Design review of a minibinder against a Haloferax CheW-like protein

The starting design was a helical minibinder of 75 residues that lay with its first and third helices against the target, a CheW-like domain-containing protein from Haloferax.

Target sequence: MSLTDAPDGALAEPTQVLEFELGEERYCVVLDAVTEIIDRKSARSLPDTPPHVVGAMDYRGATTMLVDTASLLGVGSNPDASRVVVFDAADEDATVFGWLVDEVDRVTEVDPETVDDAPFGDELTRGIVRTDDGLVVWVDPPVDA

Starting binder sequence: NQEEKEKKLYEIMKKFFEIMEEKIEKYGLNEEEVDKILEEFYDEFLEEAGDEKEAKQYIRVMKFFLRRAKKKLNQ

Predicted starting complex, target first:
């Protein structure tokens, strides 16, 4: 019966997340996926980019693909947002993505008992987090283009 | 207490998602009907929370997932 048990880390362990905002809506993403939070610099257009990519910027000698996060999540569009959440690449050959967000709020810890499953079979979200300040939508980090 | 209030608010939201999942599967989404349902649930959230700000937070999350579900249906 042990094969039906979830991993101890998935069930028992609180998870650190980065909270951010798109408009008036609050979101979070697992902190372990985040490399850095930076201010947006000038972006250049690139041909044949993955969906919702608005351009690229150079950061620390590498190219970071800028994503219109509101567009990705289907809640609007703000390609001129001033903050960038930079993610770890999935492997050394994978694209580095940066999510354009309106604000980055804080790092918090999420207990599994405060998380409700995402409704409607939504594949971009891990769930809904209940916090002292209200609800936060927990989204999955980018995995590739 | 506060924990009991939050559990009740969560159950209201869960009820909303269950109702809407059934409707989406069988009929799709009618925007005027959805607006009426959202207004009824807002009244229920406001009554239980006693705070407009908190009630609106639940509505925003419900609308977020509805917008995503609508896009899938309109493909």
């Amino acid at each position: 019966m042990s094969l039906t048990d979830a991993p101890d880390g998935a069930l028992a362990e609180p998870t650190q997340v980065l909270e951010f905002e798109l408009g008036e809506e609050r979101y979070c993403v697992v902190l372990d996926a985040v490399t850095e939070i930076i201010d947006r610099k000038s972006a250049r257009s690139l041909p044949d980019t993955p969906p919702h990519v608005v351009g690229a910027m150079d950061y620390r000698g590498a190219t970071t693909m800028l994503v219109d996060t509101a567009s990705l999540l289907g809640v609007g569009s703000n390609p001129d947002a001033s903050r960038v959440v930079v993610f770890d690449a999935a492997d050394e050959d994978a694209t580095v993505f940066g999510w354009l967000v309106d604000e980055v709020d804080r790092v918090t810890e999420v207990d599994p008992e405060t998380v409700d499953d995402a409704p409607f079979g939504d594949e971009l979200t891990r769930g809904i987090v209940r916090t002292d300040d209200g609800l936060v939508v927990w989204v999955d980090p980018p995995v590739d283009a | 207490n506060q924990e009991e209030k939050e559990k009740k608010l969560y159950e209201i939201m869960k009820k909303f998602f269950e109702i809407m999942e059934e409707k989406i599967e069988k009929y799709g989404l009618n925007e005027e009907e959805v607006d009426k349902i959202l207004e009824e649930f807002y009244d229920e959230f406001l009554e239980e929370a006693g705070d407009e700000k908190e009630a609106k937070q639940y509505i925003r999350v419900m609308k977020f997932f509805l917008r995503r579900a609508k896009k899938k249906l309109n493909q």

All structures were computed, and each effect on binding was judged from the modelled interface rather than measured.

Binder Met13, Tyr58 and Val61 covered a hydrophobic strand surface formed by target Ile128, Leu135 and Val137. Binder Phe17, Phe65 and several neighbours gathered around Phe120 in a target loop, while arginines on helix 3 paired with acidic target residues. This design served as the first lead.

Round 1 made the substitution Glu6Gln on helix 1, where the glutamate had no lasting contact with the target. Predicted binding was essentially unchanged, and the substitution was not kept. Gln6 formed a hydrogen bond to the backbone of target Thr131, which apparently added little at the edge of the site.

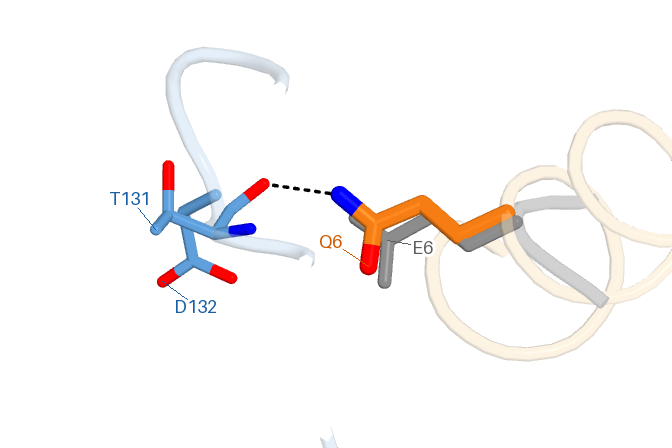
Glu6Gln is shown near target Thr131 and Asp132, with the old side chain in gray, the new one in orange and target residues in blue. Dashes in these pictures mark polar contacts in a single prediction; the discussion ignores those that don't recur across predictions.

Round 2 combined Phe17Asp, Ile24Lys and Arg67Leu. Phe17 had rested on target Pro119, Phe120 and Ile128, Ile24 had touched target Phe120, and Arg67 had made a salt bridge with target Glu25. The set was predicted to impair binding severely and was dropped. The binder could no longer be placed reliably. Putting charges against a hydrophobic loop was a plausible cause, though no substitution was tested alone.

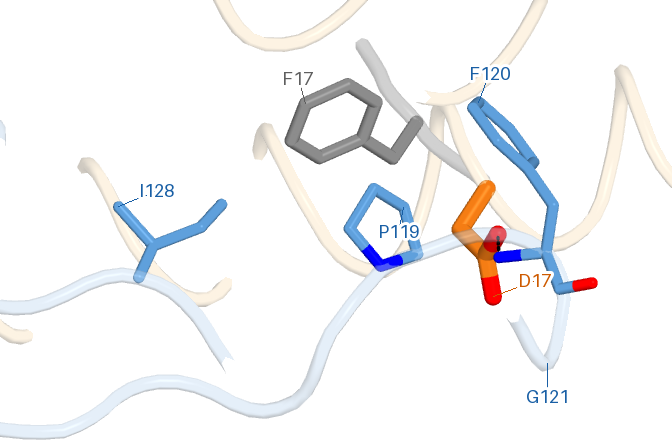
Phe17Asp is shown with target Pro119, Phe120, Gly121 and Ile128.

In round 3, Ile24Leu altered a helix 1 side chain lying against target Phe120. It had no clear effect on predicted binding, so isoleucine stayed. Leucine touched the same ring, suggesting that either aliphatic shape would serve. Elsewhere, binder Gln57 reached target Gly134 and binder Arg60 met target Glu25, which lost its salt bridge to binder Arg67.

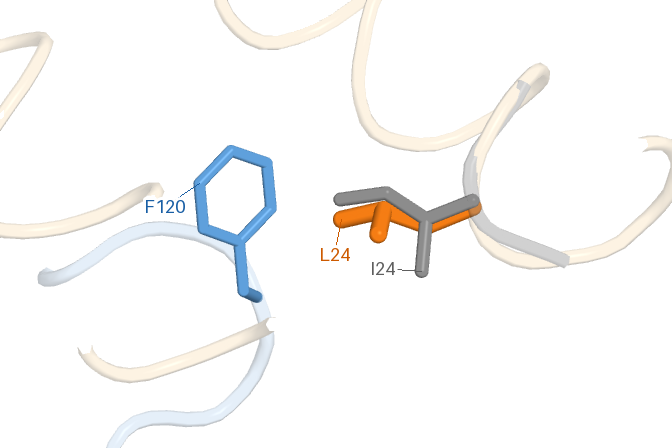
Ile24Leu is shown beside target Phe120.

Round 4 placed Gln57Glu, Tyr58Phe and Arg68Tyr on helix 3. Gln57 had grazed target Leu135 and Tyr58 had leaned on it. Arg68 had lain against target Asp122 and Leu124, forming a salt bridge with the former and a hydrogen bond to the backbone of target Leu73. Together they were predicted to impair binding, and the current lead stood. Phe58 retained its contact, Glu57 only brushed the surface, and Tyr68 bonded to the backbone of target Leu72 and Leu73. The salt bridges from binder positions 67 and 68 were gone, however, and losing a positive charge beside target Asp122 may have contributed.

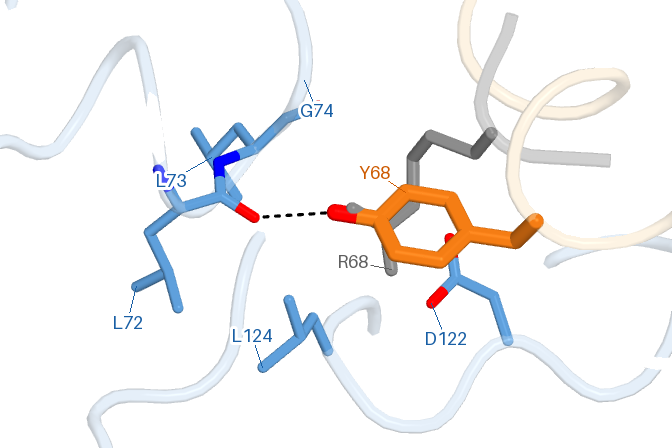
Arg68Tyr is shown with target Leu72, Leu73, Gly74, Asp122 and Leu124.

Round 5 tried Met20Phe, at another helix 1 position touching target Phe120. This was predicted to impair binding and was set aside. Phe20 still met the same target residue, so the contacts did not explain the loss. A rigid ring may have fitted this crowded spot less easily than flexible methionine.

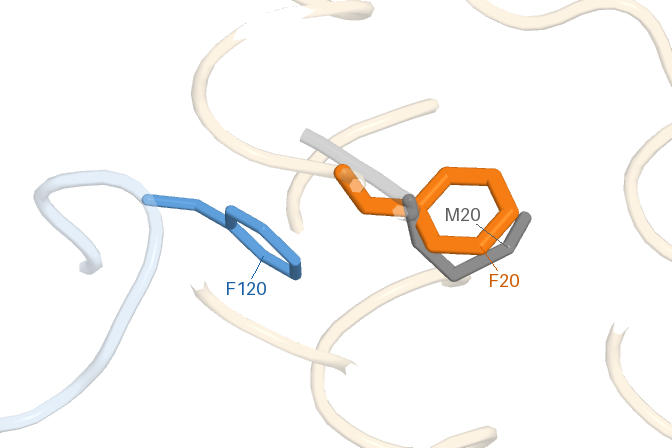
Met20Phe is shown next to target Phe120.

Glu21Met, Tyr58Lys and Arg67Val came together in round 6. The old residues had engaged target Phe120, Leu135 and Glu25, respectively. A large impairment of binding was predicted, and none was kept. Met21 made no lasting contact, Lys58 stayed on target Leu135, and Val67 merely skimmed target Gly74. Despite some new peripheral contacts, binder Met13 and Phe17 left target Ile128, and binder Met20 left target Phe120. The combination seemed to loosen helix 1 from the hydrophobic centre.

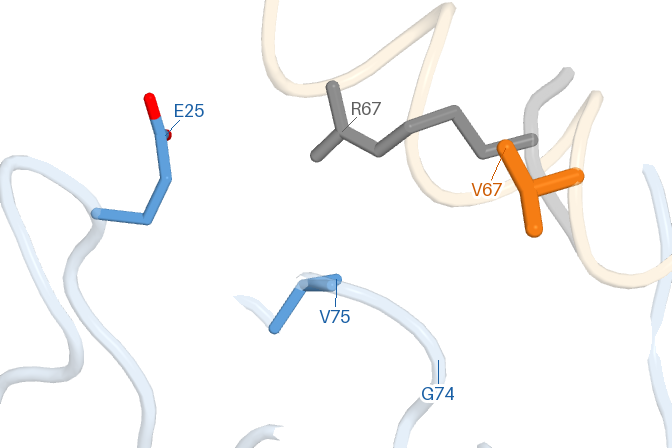
Arg67Val is shown with target Glu25, Gly74 and Val75.

Round 7 introduced Phe17His, Val61Ser and Arg68Lys. Phe17 had sat against the target's Phe120 loop, Val61 had covered target Ile128, Leu135 and Val137, and Arg68 had linked target Asp122 to the Leu73 backbone. These substitutions were predicted to impair binding greatly and were discarded. No dependable bound arrangement emerged. Making two central hydrophobic residues polar could have been costly, and lysine offers fewer hydrogen bonds than arginine, but the effects could not be separated.

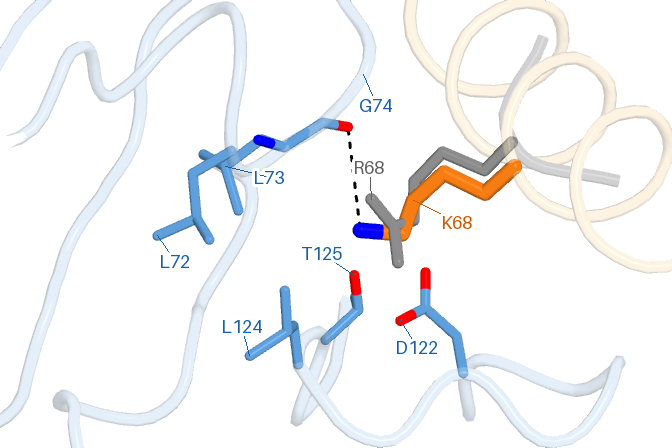
Arg68Lys is shown with target Leu72, Leu73, Gly74, Asp122, Leu124 and Thr125.

Round 8 brought Met13Phe, Arg68Ala and Lys72Met. Met13 had touched target Ile128 and Leu135, Arg68 had held target Asp122 and the Leu73 backbone, and Lys72 had just reached target Phe120 and Gly121. Binding was predicted to be heavily impaired, leaving the current lead in place. The modelled complex was too uncertain to read contacts from. Alanine cannot reproduce the arginine's polar interactions, which offered one possible explanation.

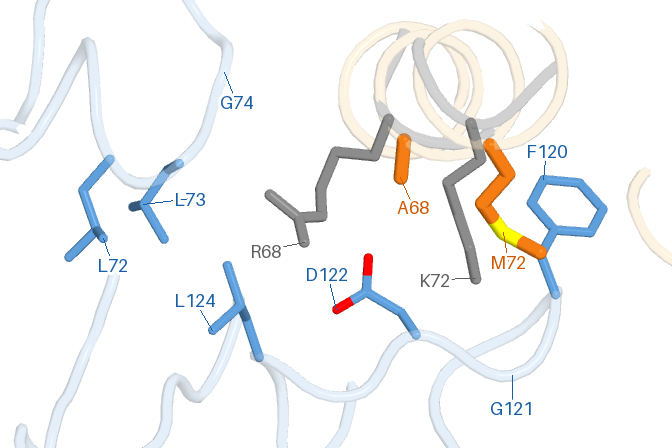
Arg68Ala and Lys72Met are laid onto the earlier design's pose, with target Leu72, Leu73, Gly74, Phe120, Gly121, Asp122 and Leu124.

In round 9, Tyr10His replaced a helix 1 ring that had rested on target Asp116. It was predicted to improve binding, and the variant became the current lead. His10 hydrogen-bonded to that aspartate and also touched target Arg130, although the salt bridge between binder Arg67 and target Glu25 disappeared. The smaller ring probably put a hydrogen bond donor at a better distance from the carboxylate.

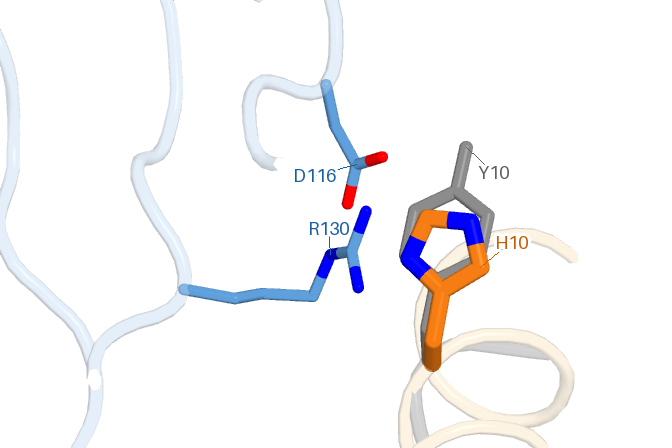
Tyr10His is shown with target Asp116 and Arg130.

Round 10 tested Phe17Tyr, adding a hydroxyl to the ring that contacted target Pro119, Phe120 and Ile128. That single substitution was predicted to impair binding sharply, so phenylalanine remained. Tyr17 kept the same partners, and the only contact lost was between binder His10 and target Arg130, which hardly explained so large an effect. The hydroxyl may have been costly to bury in nonpolar surroundings.

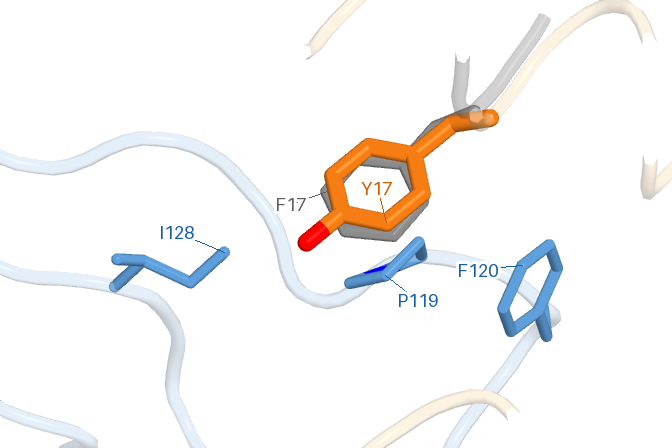
Phe17Tyr is shown against target Pro119, Phe120 and Ile128.

Round 11 combined Glu6Phe, Gln57Glu and Lys71Met. Neither Glu6 nor Lys71 had a regular partner, while Gln57 now lay on target Gly134 and Leu135 and bonded to the latter's backbone. Predicted binding stayed about level, and the current lead was retained. Phe6 grazed target Arg130, Glu57 kept the backbone bond, and Met71 reached target Gly74. Binder Arg68 gained a bond to the backbone of target Leu72, while binder His10 left target Arg130. Small gains and losses may have cancelled.

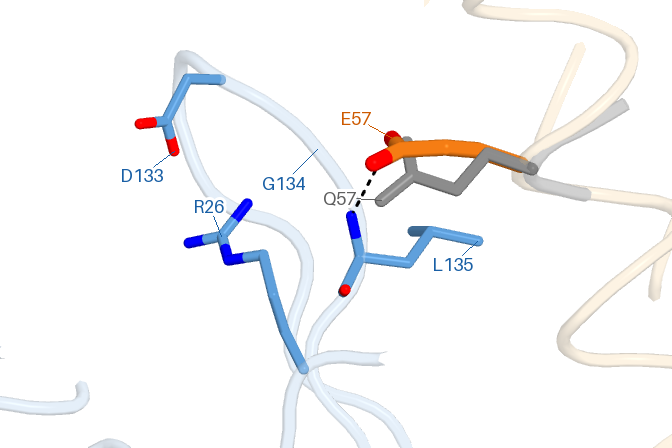
Gln57Glu is shown with target Arg26, Asp133, Gly134 and Leu135.

Round 12 applied Gln57Leu, Val61Tyr and Phe65Tyr along helix 3. Gln57 had bonded to the backbone of target Leu135, Val61 had sat on the hydrophobic strands, and Phe65 had spanned from the target's Phe120 loop to those strands. The trio was predicted to impair binding drastically and was rejected. No trustworthy placement was found. Extra bulk at position 61 and a buried hydroxyl at position 65 were both plausible causes.

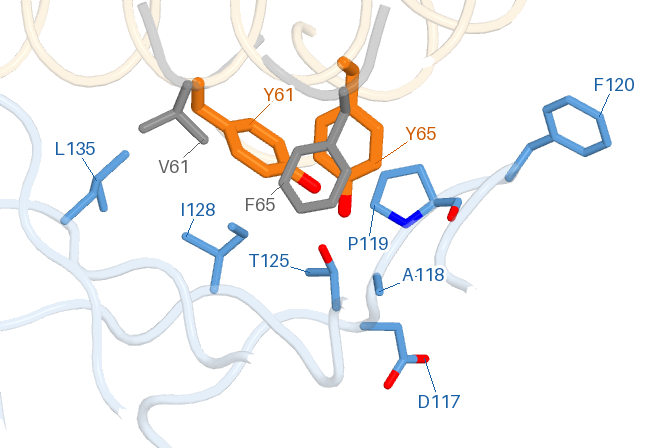
Phe65Tyr and Val61Tyr are shown with target Asp117, Ala118, Pro119, Phe120, Thr125, Ile128 and Leu135.

Round 13 joined Phe17Tyr with Arg60Ser and Leu66Val. Phe17 and Leu66 had both touched target Phe120, and Arg60 had paired with target Glu24 while resting on target Glu25. The prediction was strongly impaired binding, and the set was not carried forward. Tyr17 and Val66 kept their partners, and Ser60 exchanged the salt bridge for a hydrogen bond to target Glu25. Binder His10, Met13 and Ile24 all lost contacts. Since Phe17Tyr alone had been very damaging, the other two substitutions could not be judged.

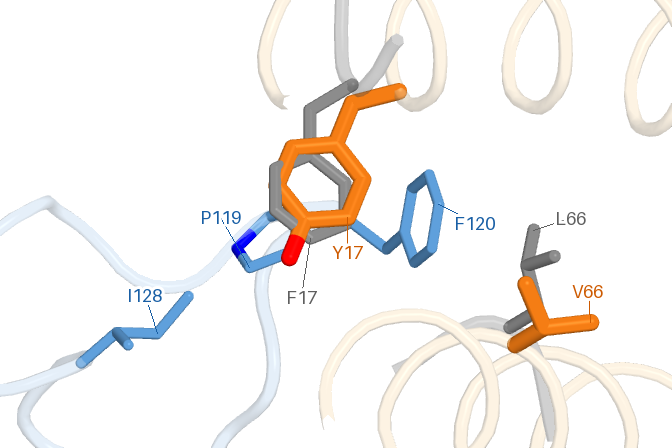
Phe17Tyr and Leu66Val are shown with target Pro119, Phe120 and Ile128.

Round 14 made His10Tyr, Met13Phe and Gln57Glu. His10 had bonded to target Asp116, Met13 had covered target Ile128 and Leu135, and Gln57 had bonded to that leucine's backbone. They were predicted to impair binding, so the current lead held. Tyr10 touched target Asp116, Arg130 and Leu135 without the hydrogen bond. Phe13 kept the methionine's partners, but binder Phe17 left target Ile128. Glu57 traded its backbone bond for a salt bridge with target Arg26. Undoing the gain of round 9 probably accounted for some of the decline.

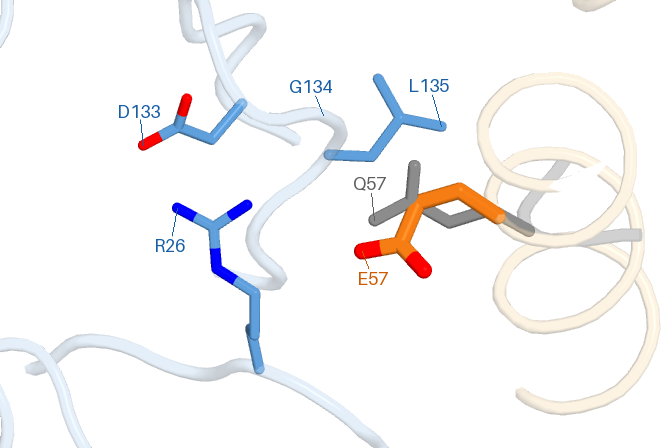
Gln57Glu is shown near target Arg26, Asp133, Gly134 and Leu135.

Round 15 combined Glu6Phe, Ala69Leu and Lys71Met. Of the old residues, only Ala69 had a regular partner, target Phe120. The combination was predicted to improve binding, and all three substitutions entered the current lead. Phe6 settled on target Arg130, Leu69 on target Phe120 and Met71 on target Gly74. Binder His10 left target Arg130 and bonded to the backbone of target Asp117, and binder Met13 reached target Pro119. Binder Phe17 and Met20 lost touch with target Ile128 and Phe120, respectively.

Leucine may have covered the target's phenylalanine more fully than alanine could. Round 11 was consistent with that idea, since it shared the other two substitutions and brought no gain. It also carried Gln57Glu, however, so Ala69Leu could not be credited alone.

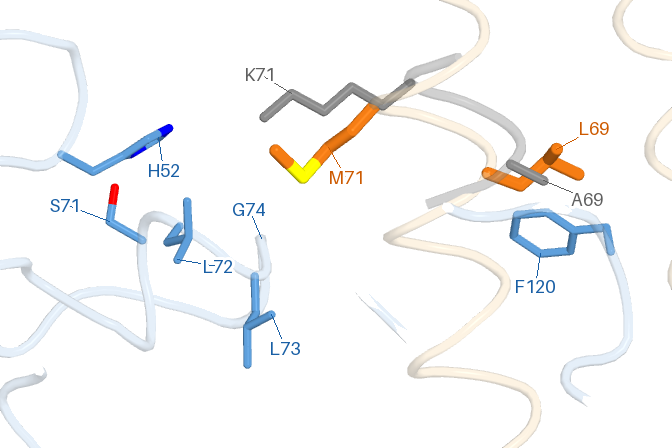
Lys71Met and Ala69Leu are shown with target His52, Ser71, Leu72, Leu73, Gly74 and Phe120.

Round 16 tried Met13Phe by itself, where methionine now touched target Pro119 and Ile128. It was predicted neither to improve nor to impair binding appreciably, and methionine stayed. Phe13 kept both partners, while binder Phe65 gained target Val137 and binder His10 packed less against target Asp117. The position seemed to have room for either hydrophobic side chain, at least in this background.

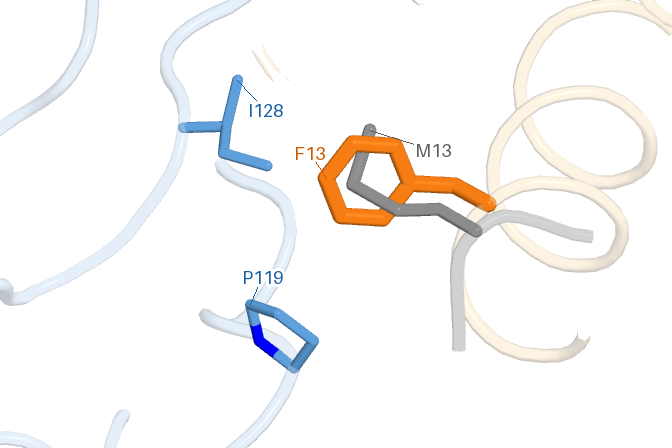
Met13Phe is shown beside target Pro119 and Ile128.

In round 17, Lys14Met changed a helix 1 residue with no persistent target contact. Predicted binding was much the same, so the lysine was retained. Met14 reached target Pro119 as binder Met13 lost it, suggesting that one contact had simply replaced another. Binder Arg68 shifted its packing from target Asp122 to target Leu73, and binder Arg60 left target Glu25.

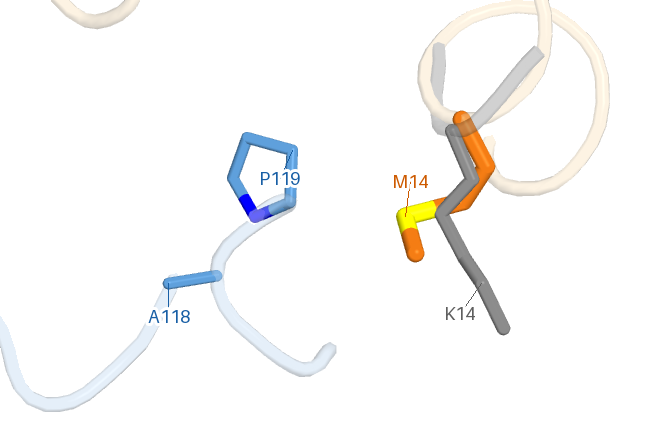
Lys14Met is shown with target Ala118 and Pro119.

Round 18 introduced His10Arg, Val61Ile and Arg68Trp. His10 had engaged target Asp116 and Asp117, and Val61 had sat on the hydrophobic strands. Arg68 had paired with target Asp122 and bonded to the backbone of target Leu72 and Leu73. The set was predicted to impair binding severely and was not adopted. The binder had no reliable position on the target. Tryptophan lacks the arginine's charge and isoleucine may have crowded the strands, but the cause remained unresolved.

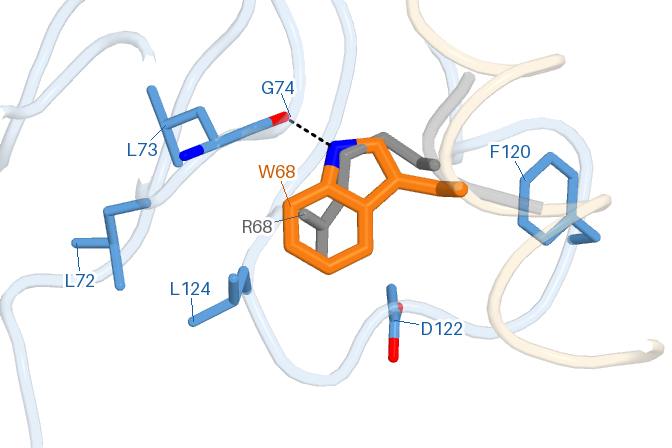
Arg68Trp is shown with target Leu72, Leu73, Gly74, Phe120, Asp122 and Leu124.

The best design overall came from round 15 and carried Glu6Phe, Tyr10His, Ala69Leu and Lys71Met. Together these were predicted to improve binding greatly over the start, and the interface was modelled with confidence.

Final binder sequence: NQEEKFKKLHEIMKKFFEIMEEKIEKYGLNEEEVDKILEEFYDEFLEEAGDEKEAKQYIRVMKFFLRRLKMKLNQ

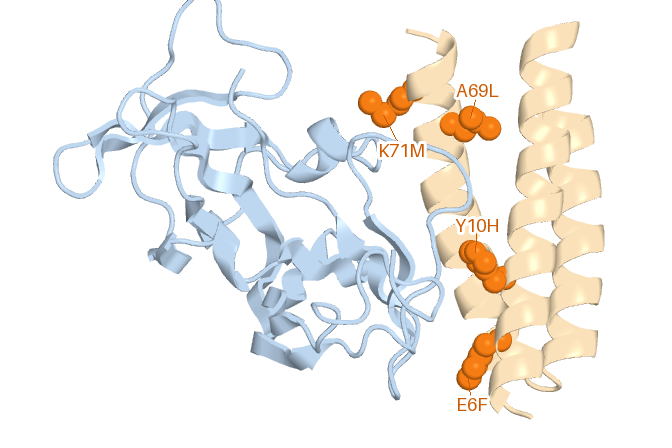
The whole final complex is shown with the target in pale blue, the binder in pale orange and the side chains that differ from the start as orange spheres.

The predictions favored a binder that surrounded target Pro119 and Phe120 with nonpolar side chains and covered target Ile128, Leu135 and Val137. Binder Phe17, Val61 and Phe65 formed that centre, supported by Tyr58, Leu69 and either methionine or phenylalanine at position 13. Binder Phe64, which was never varied, extended it toward target Tyr27 and Val75. Around the centre, the favored polar residues were histidine at position 10, facing target Asp116 and Asp117, and arginine at position 68, linking target Asp122 to the backbone of target Leu72 and Leu73. Binder Gln57 supplied another backbone bond, and Phe6 and Met71 added packing at the rim.

The clearest things to avoid were tyrosine at binder position 17 and phenylalanine at position 20, each predicted to impair binding on its own. The predictions also disfavored polar or charged residues in the centre and every replacement tried for binder Val61 or Arg68, although that evidence came only from combined substitutions. An extra contact at the rim, such as those made by binder Gln6 or Met14, was not enough by itself to improve predicted binding.